Substitutions in a minibinder against an Arabidopsis GST C-terminal domain-containing protein

Target sequence: MNVGFVSMARADEKGREVLAEKARELIMYLEKELVGKDYFGGKTVGFLDFVAGSLIPFCLERGWEGIGLEVITEEKFPEFKKWVRNLEKVEIVKDCVPPREKHVEHMNYMTERVRSS

Starting binder sequence: SEQAFLNRRADKILDILYKLMTSPDVPATDPNFIEVNSPILGFARNFLKKLVKKFRKKGDKKLGDDAQMALEANDKFTPRVFSQ

A model of the two together, with the target as the first chain:
């Protein structure tokens, strides 16, 4: 989540927890929207899945991991996690997702830059 | 109409995504926000560009158009954050 990415990177543990909870509130709207659906548009992947996928599981979550923070869990967001798995089953989507380990390492570097400035 | 209903639902989801990308303590115009977040939005943009290319190369016009719309939404979504 980049609502508070800089703030989370600079915050103490308690401040990060508050910001993470705010992010979870926003993600709960998406979780509820996905109940009974394979994709945001229903049974087939489309526009909304590409926008949300590009920003959250394949981008923001890796930023959160780079900070050392776990925001989205299977226990709290089972429909969201199922949706990510559905996205990754689309072969072209899977081929376009950045390599996770390098992406997280880059986000960790960006976190250290923010903390040093 | 049905199109208007779908547009409002999409707008709500896009608003949620915008709120996830911004901070009350670091507004979108803050240089630190832009500097730190441009690689994040750059990764998202590059992912969408690759989707457009690959779906179109496979001849999937519908998903190619959907990916192009997502790329355009991402560009609209971020003009206040990044110069393009």
């Amino acid at each position: 989540m980049n609502v508070g990415f800089v703030s989370m990177a600079r915050a103490d543990e308690k401040g990060r927890e508050v910001l993470a909870e705010k992010a979870r509130e926003l993600i709960m709207y998406l979780e509820k929207e996905l109940v009974g659906k394979d994709y945001f548009g229903g049974k087939t992947v489309g526009f909304l899945d590409f926008v949300a996928g590009s920003l959250i599981p394949f981008c923001l979550e890796r930023g959160w991991e780079g900070i050392g923070l776990e925001v989205i869990t299977e226990e709290k967001f089972p429909e969201f996690k199922k949706w990510v798995r559905n996205l990754e089953k689309v072969e072209i989507v899977k081929d376009c997702v950045p390599p996770r380990e390098k992406h997280v390492e880059h986000m960790n570097y960006m976190t250290e830059r923010v903390r040093s400035s | 109409s049905e199109q208007a209903f779908l547009n409002r639902r999409a707008d709500k989801i896009l608003d949620i995504l915008y709120k996830l990308m911004t901070s009350p303590d670091v507004p979108a115009t803050d240089p630190n926000f832009i500097e730190v977040n441009s690689p994040i939005l750059g990764f998202a943009r590059n992912f969408l560009k690759k989707l457009v290319k690959k779906f179109r190369k496979k001849g999937d016009k519908k998903l190619g158009d959907d990916a192009q719309m997502a790329l355009e939404a991402n560009d609209k979504f971020t003009p206040r954050v990044f110069s393009q």

All structures and binding outcomes here are computed predictions, and none has been checked by experiment.

1. In this model, L41I appears to leave the binder better at binding the target than the starting design. Position 41, in the binder's second helix, makes no steady target contact as either residue, so the effect is probably indirect. The changes show up in the first helix: binder L6 gains target F47 and L48, and binder R9 gains target L48, while binder I13 loses target L30 and F40, and binder L17 loses target V51. The L41I sequence becomes the working design.

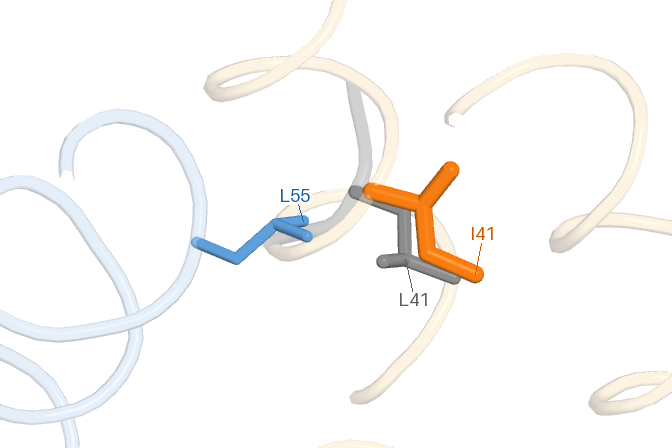
L41I near target L55, with the old side chain in gray, the new one in orange and target residues in blue. In every panel, a dashed line is a polar contact in that particular model; the text counts only contacts that most of the models share.

2. The sequence containing Y18L+P39A is predicted to bind more tightly than the working design. Binder position 18 only grazes target N2, before and after. In the second helix, P39 just brushes target H106, whereas A39 rests against target M110. Removing a proline may let that helix sit more comfortably, though the credit can't be split between the substitutions. Both are kept, despite the loss of binder L20's backbone hydrogen bond to target G4 and binder I40's contact with target M107.

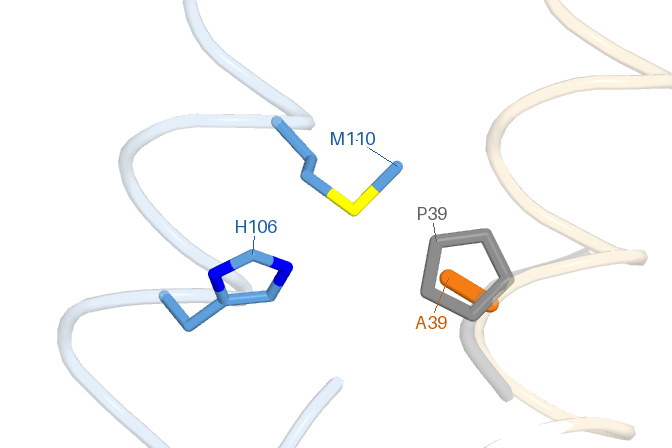
P39A with target H106 and M110.

3. L17A+F55Y yields a binder that is expected to grip the target more firmly than the working design. In the first helix, A17 keeps leucine's contact with target L55 but no longer reaches target I56. In the second, Y55 lies against target F50 and I92, just as phenylalanine did. Binder L20 and M21 gain backbone hydrogen bonds to target G4 and F5 respectively, and M21 meets target L60. Perhaps the smaller residue at 17 lets the helix end settle closer, but neither substitution is tested alone. Both join the working design.

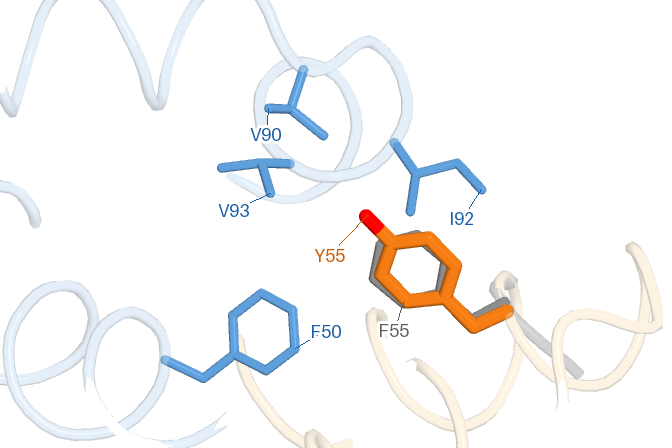
F55Y with target F50, V90, I92 and V93.

4. Once F47E+L63V is in the sequence, predicted affinity is far lower. The model can't place this binder reliably, so only the old contacts are informative. Binder F47 sits among target S54, F58, V93, C96 and V97, and binder L63, in the third helix, leans on target V45 and F50. Burying a carboxylate in that largely nonpolar pocket is the likely problem, although shortening residue 63 may contribute. The pair is dropped.

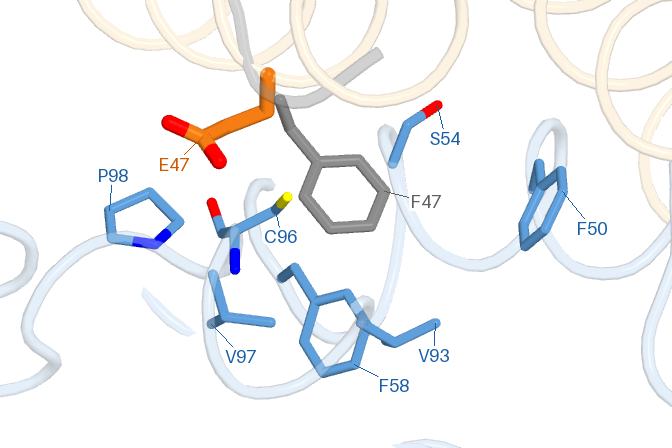
F47E, laid onto the earlier design's pose, with target F50, S54, F58, V93, C96, V97 and P98.

5. In the presence of T22I, predicted binding appears unaffected. This binder loop residue keeps its backbone hydrogen bond to target G4, which needs no particular side chain, but loses the one to target N2. Nearby, binder K19 and M21 lose backbone bonds to target G4 and F5, while binder S23 gains a hydrogen bond to target S7. The loop seems able to rearrange at little cost. T22 stays.

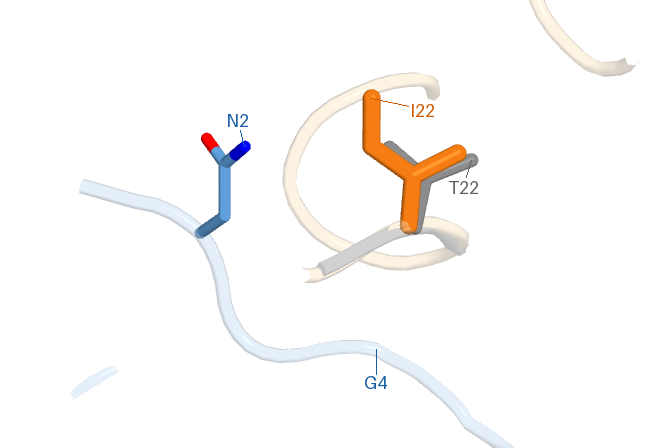
T22I with target N2 and G4.

6. In this model, L6F appears to leave the binder no better or worse at binding. Leucine, early in the binder's first helix, lies against target F47 and L48. Phenylalanine keeps both and also reaches target G41. The patch seems to accept either hydrophobic residue without rewarding the extra bulk, and the working design keeps L6.

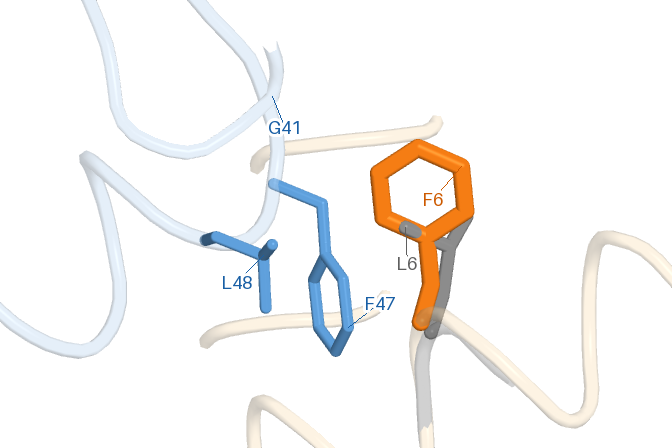
L6F with target G41, F47 and L48.

7. The sequence containing L18I is predicted to bind about as tightly as the working design. Either isomer makes only glancing contact with target N2, so branching probably matters little here. Neighboring binder A17 loses its contact with target L55 at no evident cost. L18 is retained.

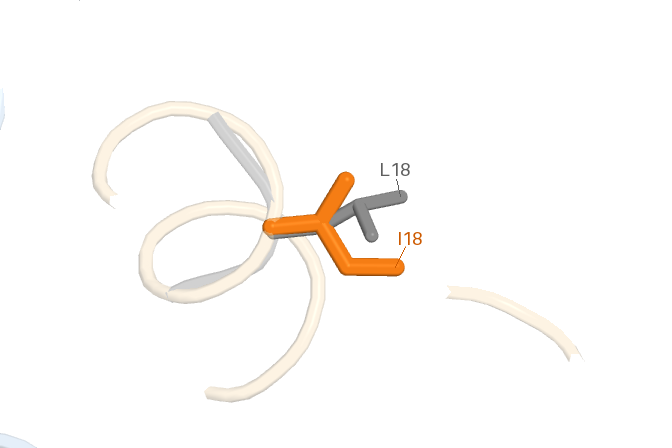
L18I, with no target residue close enough to be drawn.

8. L20M+L48M yields a binder with about the same predicted grip. Binder L20 nestles among target A23, L26, L60 and W64. Methionine trades A23 for target I27 and I56, and keeps the backbone bond to target F5 but not G4. In the second helix, M48 retains target S54 and gives up target F50. A flexible hydrophobic chain seems an adequate stand-in for leucine, but neither substitution is carried forward.

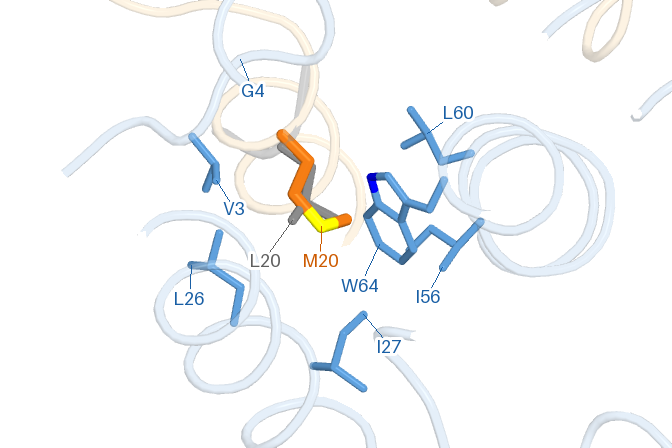
L20M with target V3, G4, L26, I27, I56, L60 and W64.

9. With R9E in the sequence, predicted affinity is essentially unchanged. Binder R9 sits near the like charge of target K37, hydrogen bonds to the backbone of target F40 and touches target L48. Glutamate keeps the L48 contact, loses the hydrogen bond and lands near target E33. With both charges present on this part of the target, the reversal may simply swap one repulsion for another. R9 stays.

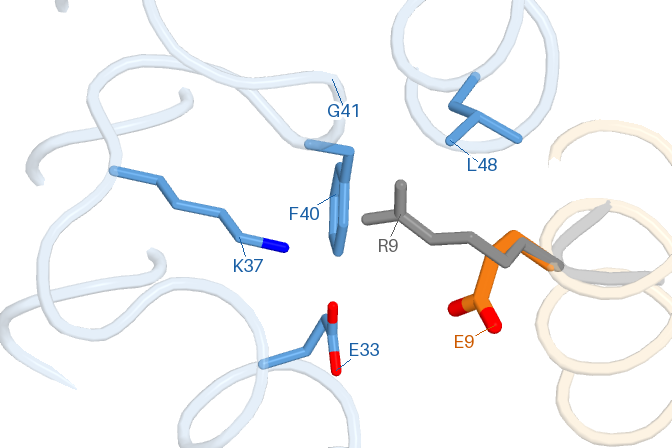
R9E with target E33, K37, F40, G41 and L48.

10. In the presence of L6H+A17L, predicted binding appears greatly diminished. Binder H6 still touches target F47 but loses target L48, while L17 regains target I56 alongside L55. Histidine is more polar than the leucine or phenylalanine that this patch accepts, which could explain the drop. However, A17L also undoes half of the favorable pair in design 3, so the blame can't be assigned to one position. Both are discarded.

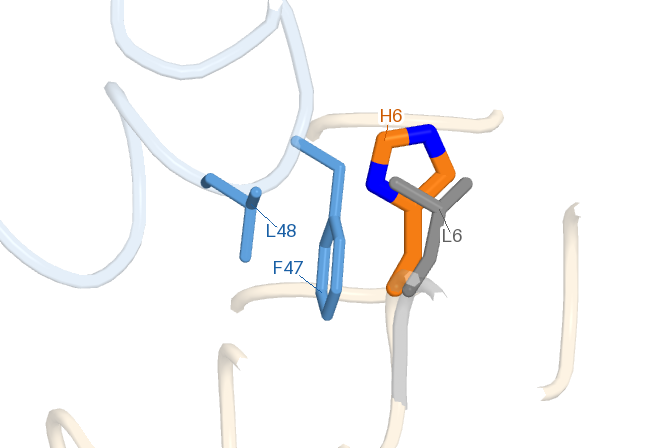
L6H with target F47 and L48.

11. In this model, L48E appears to leave binding about where it was. Binder L48 contacts target F50 and S54, whereas glutamate lets go of F50 and adds a hydrogen bond to S54. That polar partner may offset the lost nonpolar contact, making this position more forgiving than its leucine suggests. The working design is unchanged.

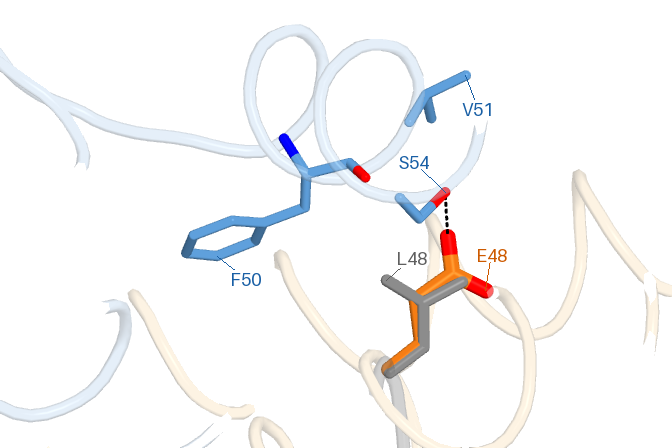
L48E with target F50, V51 and S54.

12. The sequence containing S23L+A44N is predicted to bind more loosely. In the binder's loop, S23 skims target N2, V3, G4 and S7, while leucine presses against G4. In the second helix, A44 contacts target S54 and L55, and asparagine shifts to L55 and C59. Binder K19 and L20 lose their backbone bonds to target G4, and M21 loses its bond to target F5. Leucine may crowd the target's N-terminal segment, or the polar amide may suit the surface around target L55 poorly. Neither is adopted.

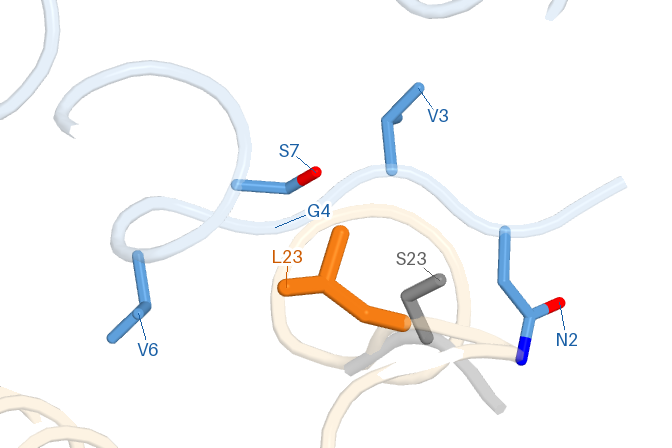
S23L with target N2, V3, G4, V6 and S7.

13. K12E+F43Q yields a binder expected to hold the target just as firmly as the working design. Binder K12 rests on target Y29, and glutamate has no lasting contact. Binder F43 lies against target H103 and H106, while glutamine keeps H103 and exchanges H106 for target C59 and P98. This partly polar site doesn't appear to require an aromatic ring. The pair is left out.

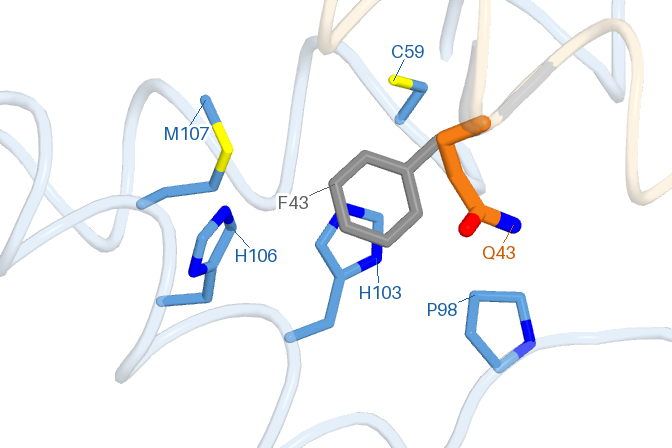
F43Q with target C59, P98, H103, H106 and M107.

14. Once E35Q is in place, predicted affinity is about the same. Binder E35, in the second helix, touches target M110 and forms a salt bridge with target R113. Glutamine preserves only the M110 contact. The salt bridge therefore seems to add little, as is common for ion pairs exposed to water. E35 remains.

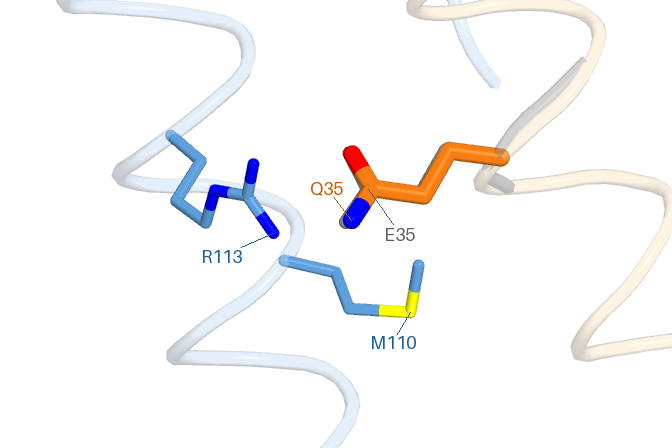
E35Q with target M110 and R113.

15. In the presence of K19Q+E35W, modelled binding appears unaffected. Like lysine, binder Q19 contacts target N2 and L26 and keeps a backbone bond to target V3. It loses the bond to target G4 but picks up target M1, hydrogen bonding to its backbone. Binder W35 gives up the salt bridge and spreads over target Y109, M110 and R113. The added surface brings no net gain, and neither substitution is kept.

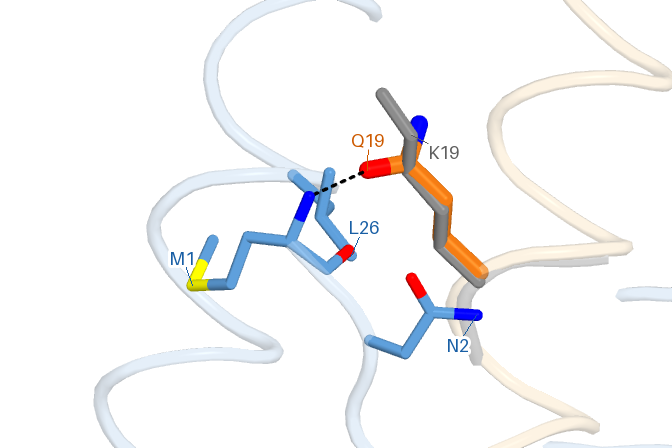
K19Q with target M1, N2 and L26.

16. In this model, N74Y appears to make the binder neither better nor worse. Asparagine, in the binder's third helix, hardly reaches target L55, while tyrosine lies against it and hydrogen bonds to target S54. Meanwhile binder K19, L20 and M21 each lose a backbone bond to target G4 or F5. Gains and losses may cancel, which also cautions against blaming design 12 on such bonds alone. N74 stays.

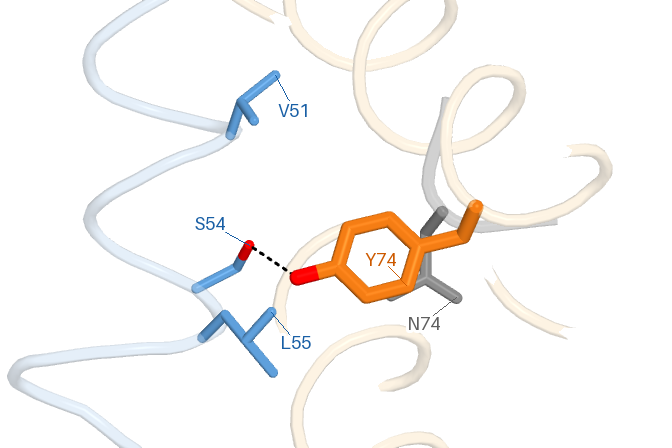
N74Y with target V51, S54 and L55.

17. The sequence containing I40L+F47L is predicted to bind with much the same tightness. Binder residue 40 keeps target F5 and C59 and trades target L60 for M107. Binder L47 holds on to target S54, F58, C96 and V97, losing V93. Set beside design 4, this suggests that the pocket wants a nonpolar side chain, not necessarily an aromatic one. The working design keeps I40 and F47.

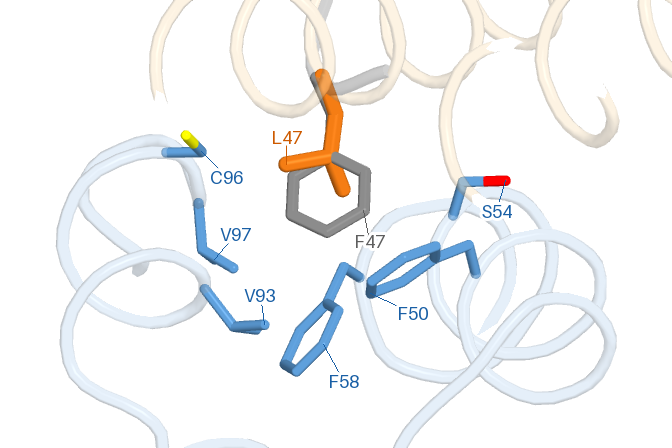
F47L with target F50, S54, F58, V93, C96 and V97.

18. A39S+L51F yields a binder whose predicted grip matches that of the working design. Binder S39 touches target M110, as alanine does. Binder F51 keeps leucine's contacts with target F50, I92, V93 and C96 and adds V97. Its neighbor, binder F47, loses target V93 and gains P98, so the larger ring may just redistribute packing in a groove that is already filled. Neither is taken up.

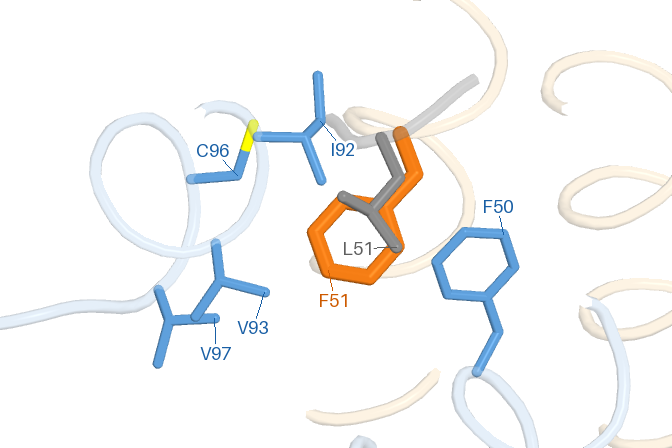
L51F with target F50, I92, V93, C96 and V97.

19. With V36I+K54I in the sequence, affinity is expected to stay about level. Binder I36 adds target M110 to valine's contacts with target F5 and V6. Binder K54 runs along target I92, D95 and C96, but the shorter isoleucine reaches only I92. Binder N32 also loses its hydrogen bond to target S117. The changes may offset each other, and the pair is not kept.

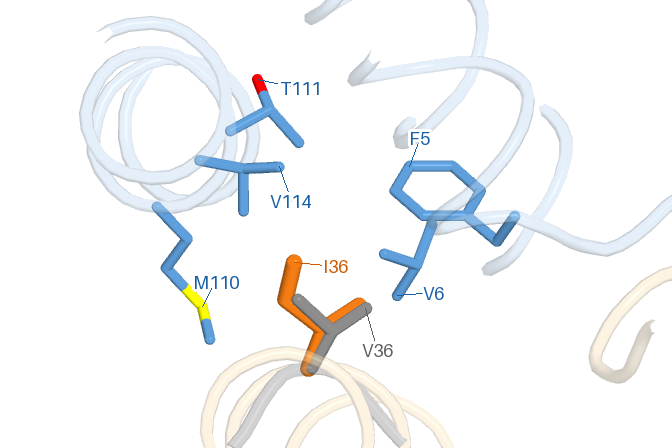
V36I with target F5, V6, M110, T111 and V114.

The best overall is design 3, which carries L17A+Y18L+P39A+L41I+F55Y and is predicted to bind far better than the starting design, with a confidently modelled interface.

Final binder sequence: SEQAFLNRRADKILDIALKLMTSPDVPATDPNFIEVNSAIIGFARNFLKKLVKKYRKKGDKKLGDDAQMALEANDKFTPRVFSQ

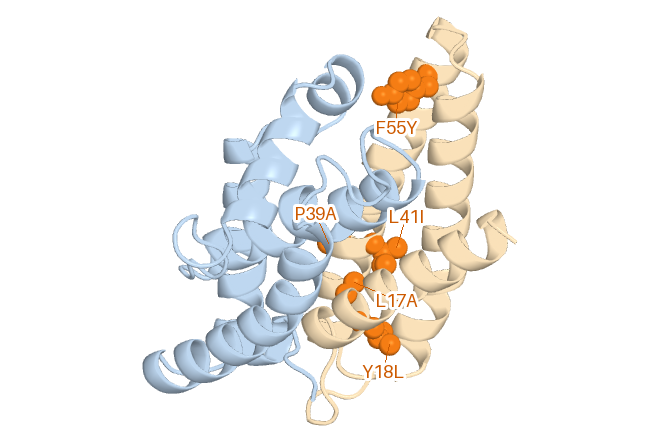
The whole final complex, with the target in pale blue, the binder in pale orange and the side chains that differ from the start as orange spheres.

The predictions favor a binder that covers this target's nonpolar surface with hydrophobic side chains from all three helices. In the second helix, position 47 (F or L) and position 51 (L or F) fill the groove around target F50, F58, I92, V93, C96 and V97, with Y55 alongside and I or L at 40 against target F5 and C59. In the first helix, L or F at 6 covers target F47 and L48, and L or M at 20 meets target L26, L60 and W64. From the third, L63, A67 and A70 lie against target F50. Isoleucine is favored at 41, apparently indirectly, and the best design has alanine at 17 and 39, though each arrived as half of a pair.

Binder positions 9, 12, 35, 43 and 48 tolerate polar or charged replacements, and extra contacts from larger side chains bring no predicted gain by themselves. The combinations to avoid are F47E+L63V, L6H+A17L and, less severely, S23L+A44N. Each puts a polar or charged group where a nonpolar one met the target, so the cautious reading is to keep binder positions 6, 44 and 47 nonpolar, keep 17 and 23 small, and leave leucine at 63.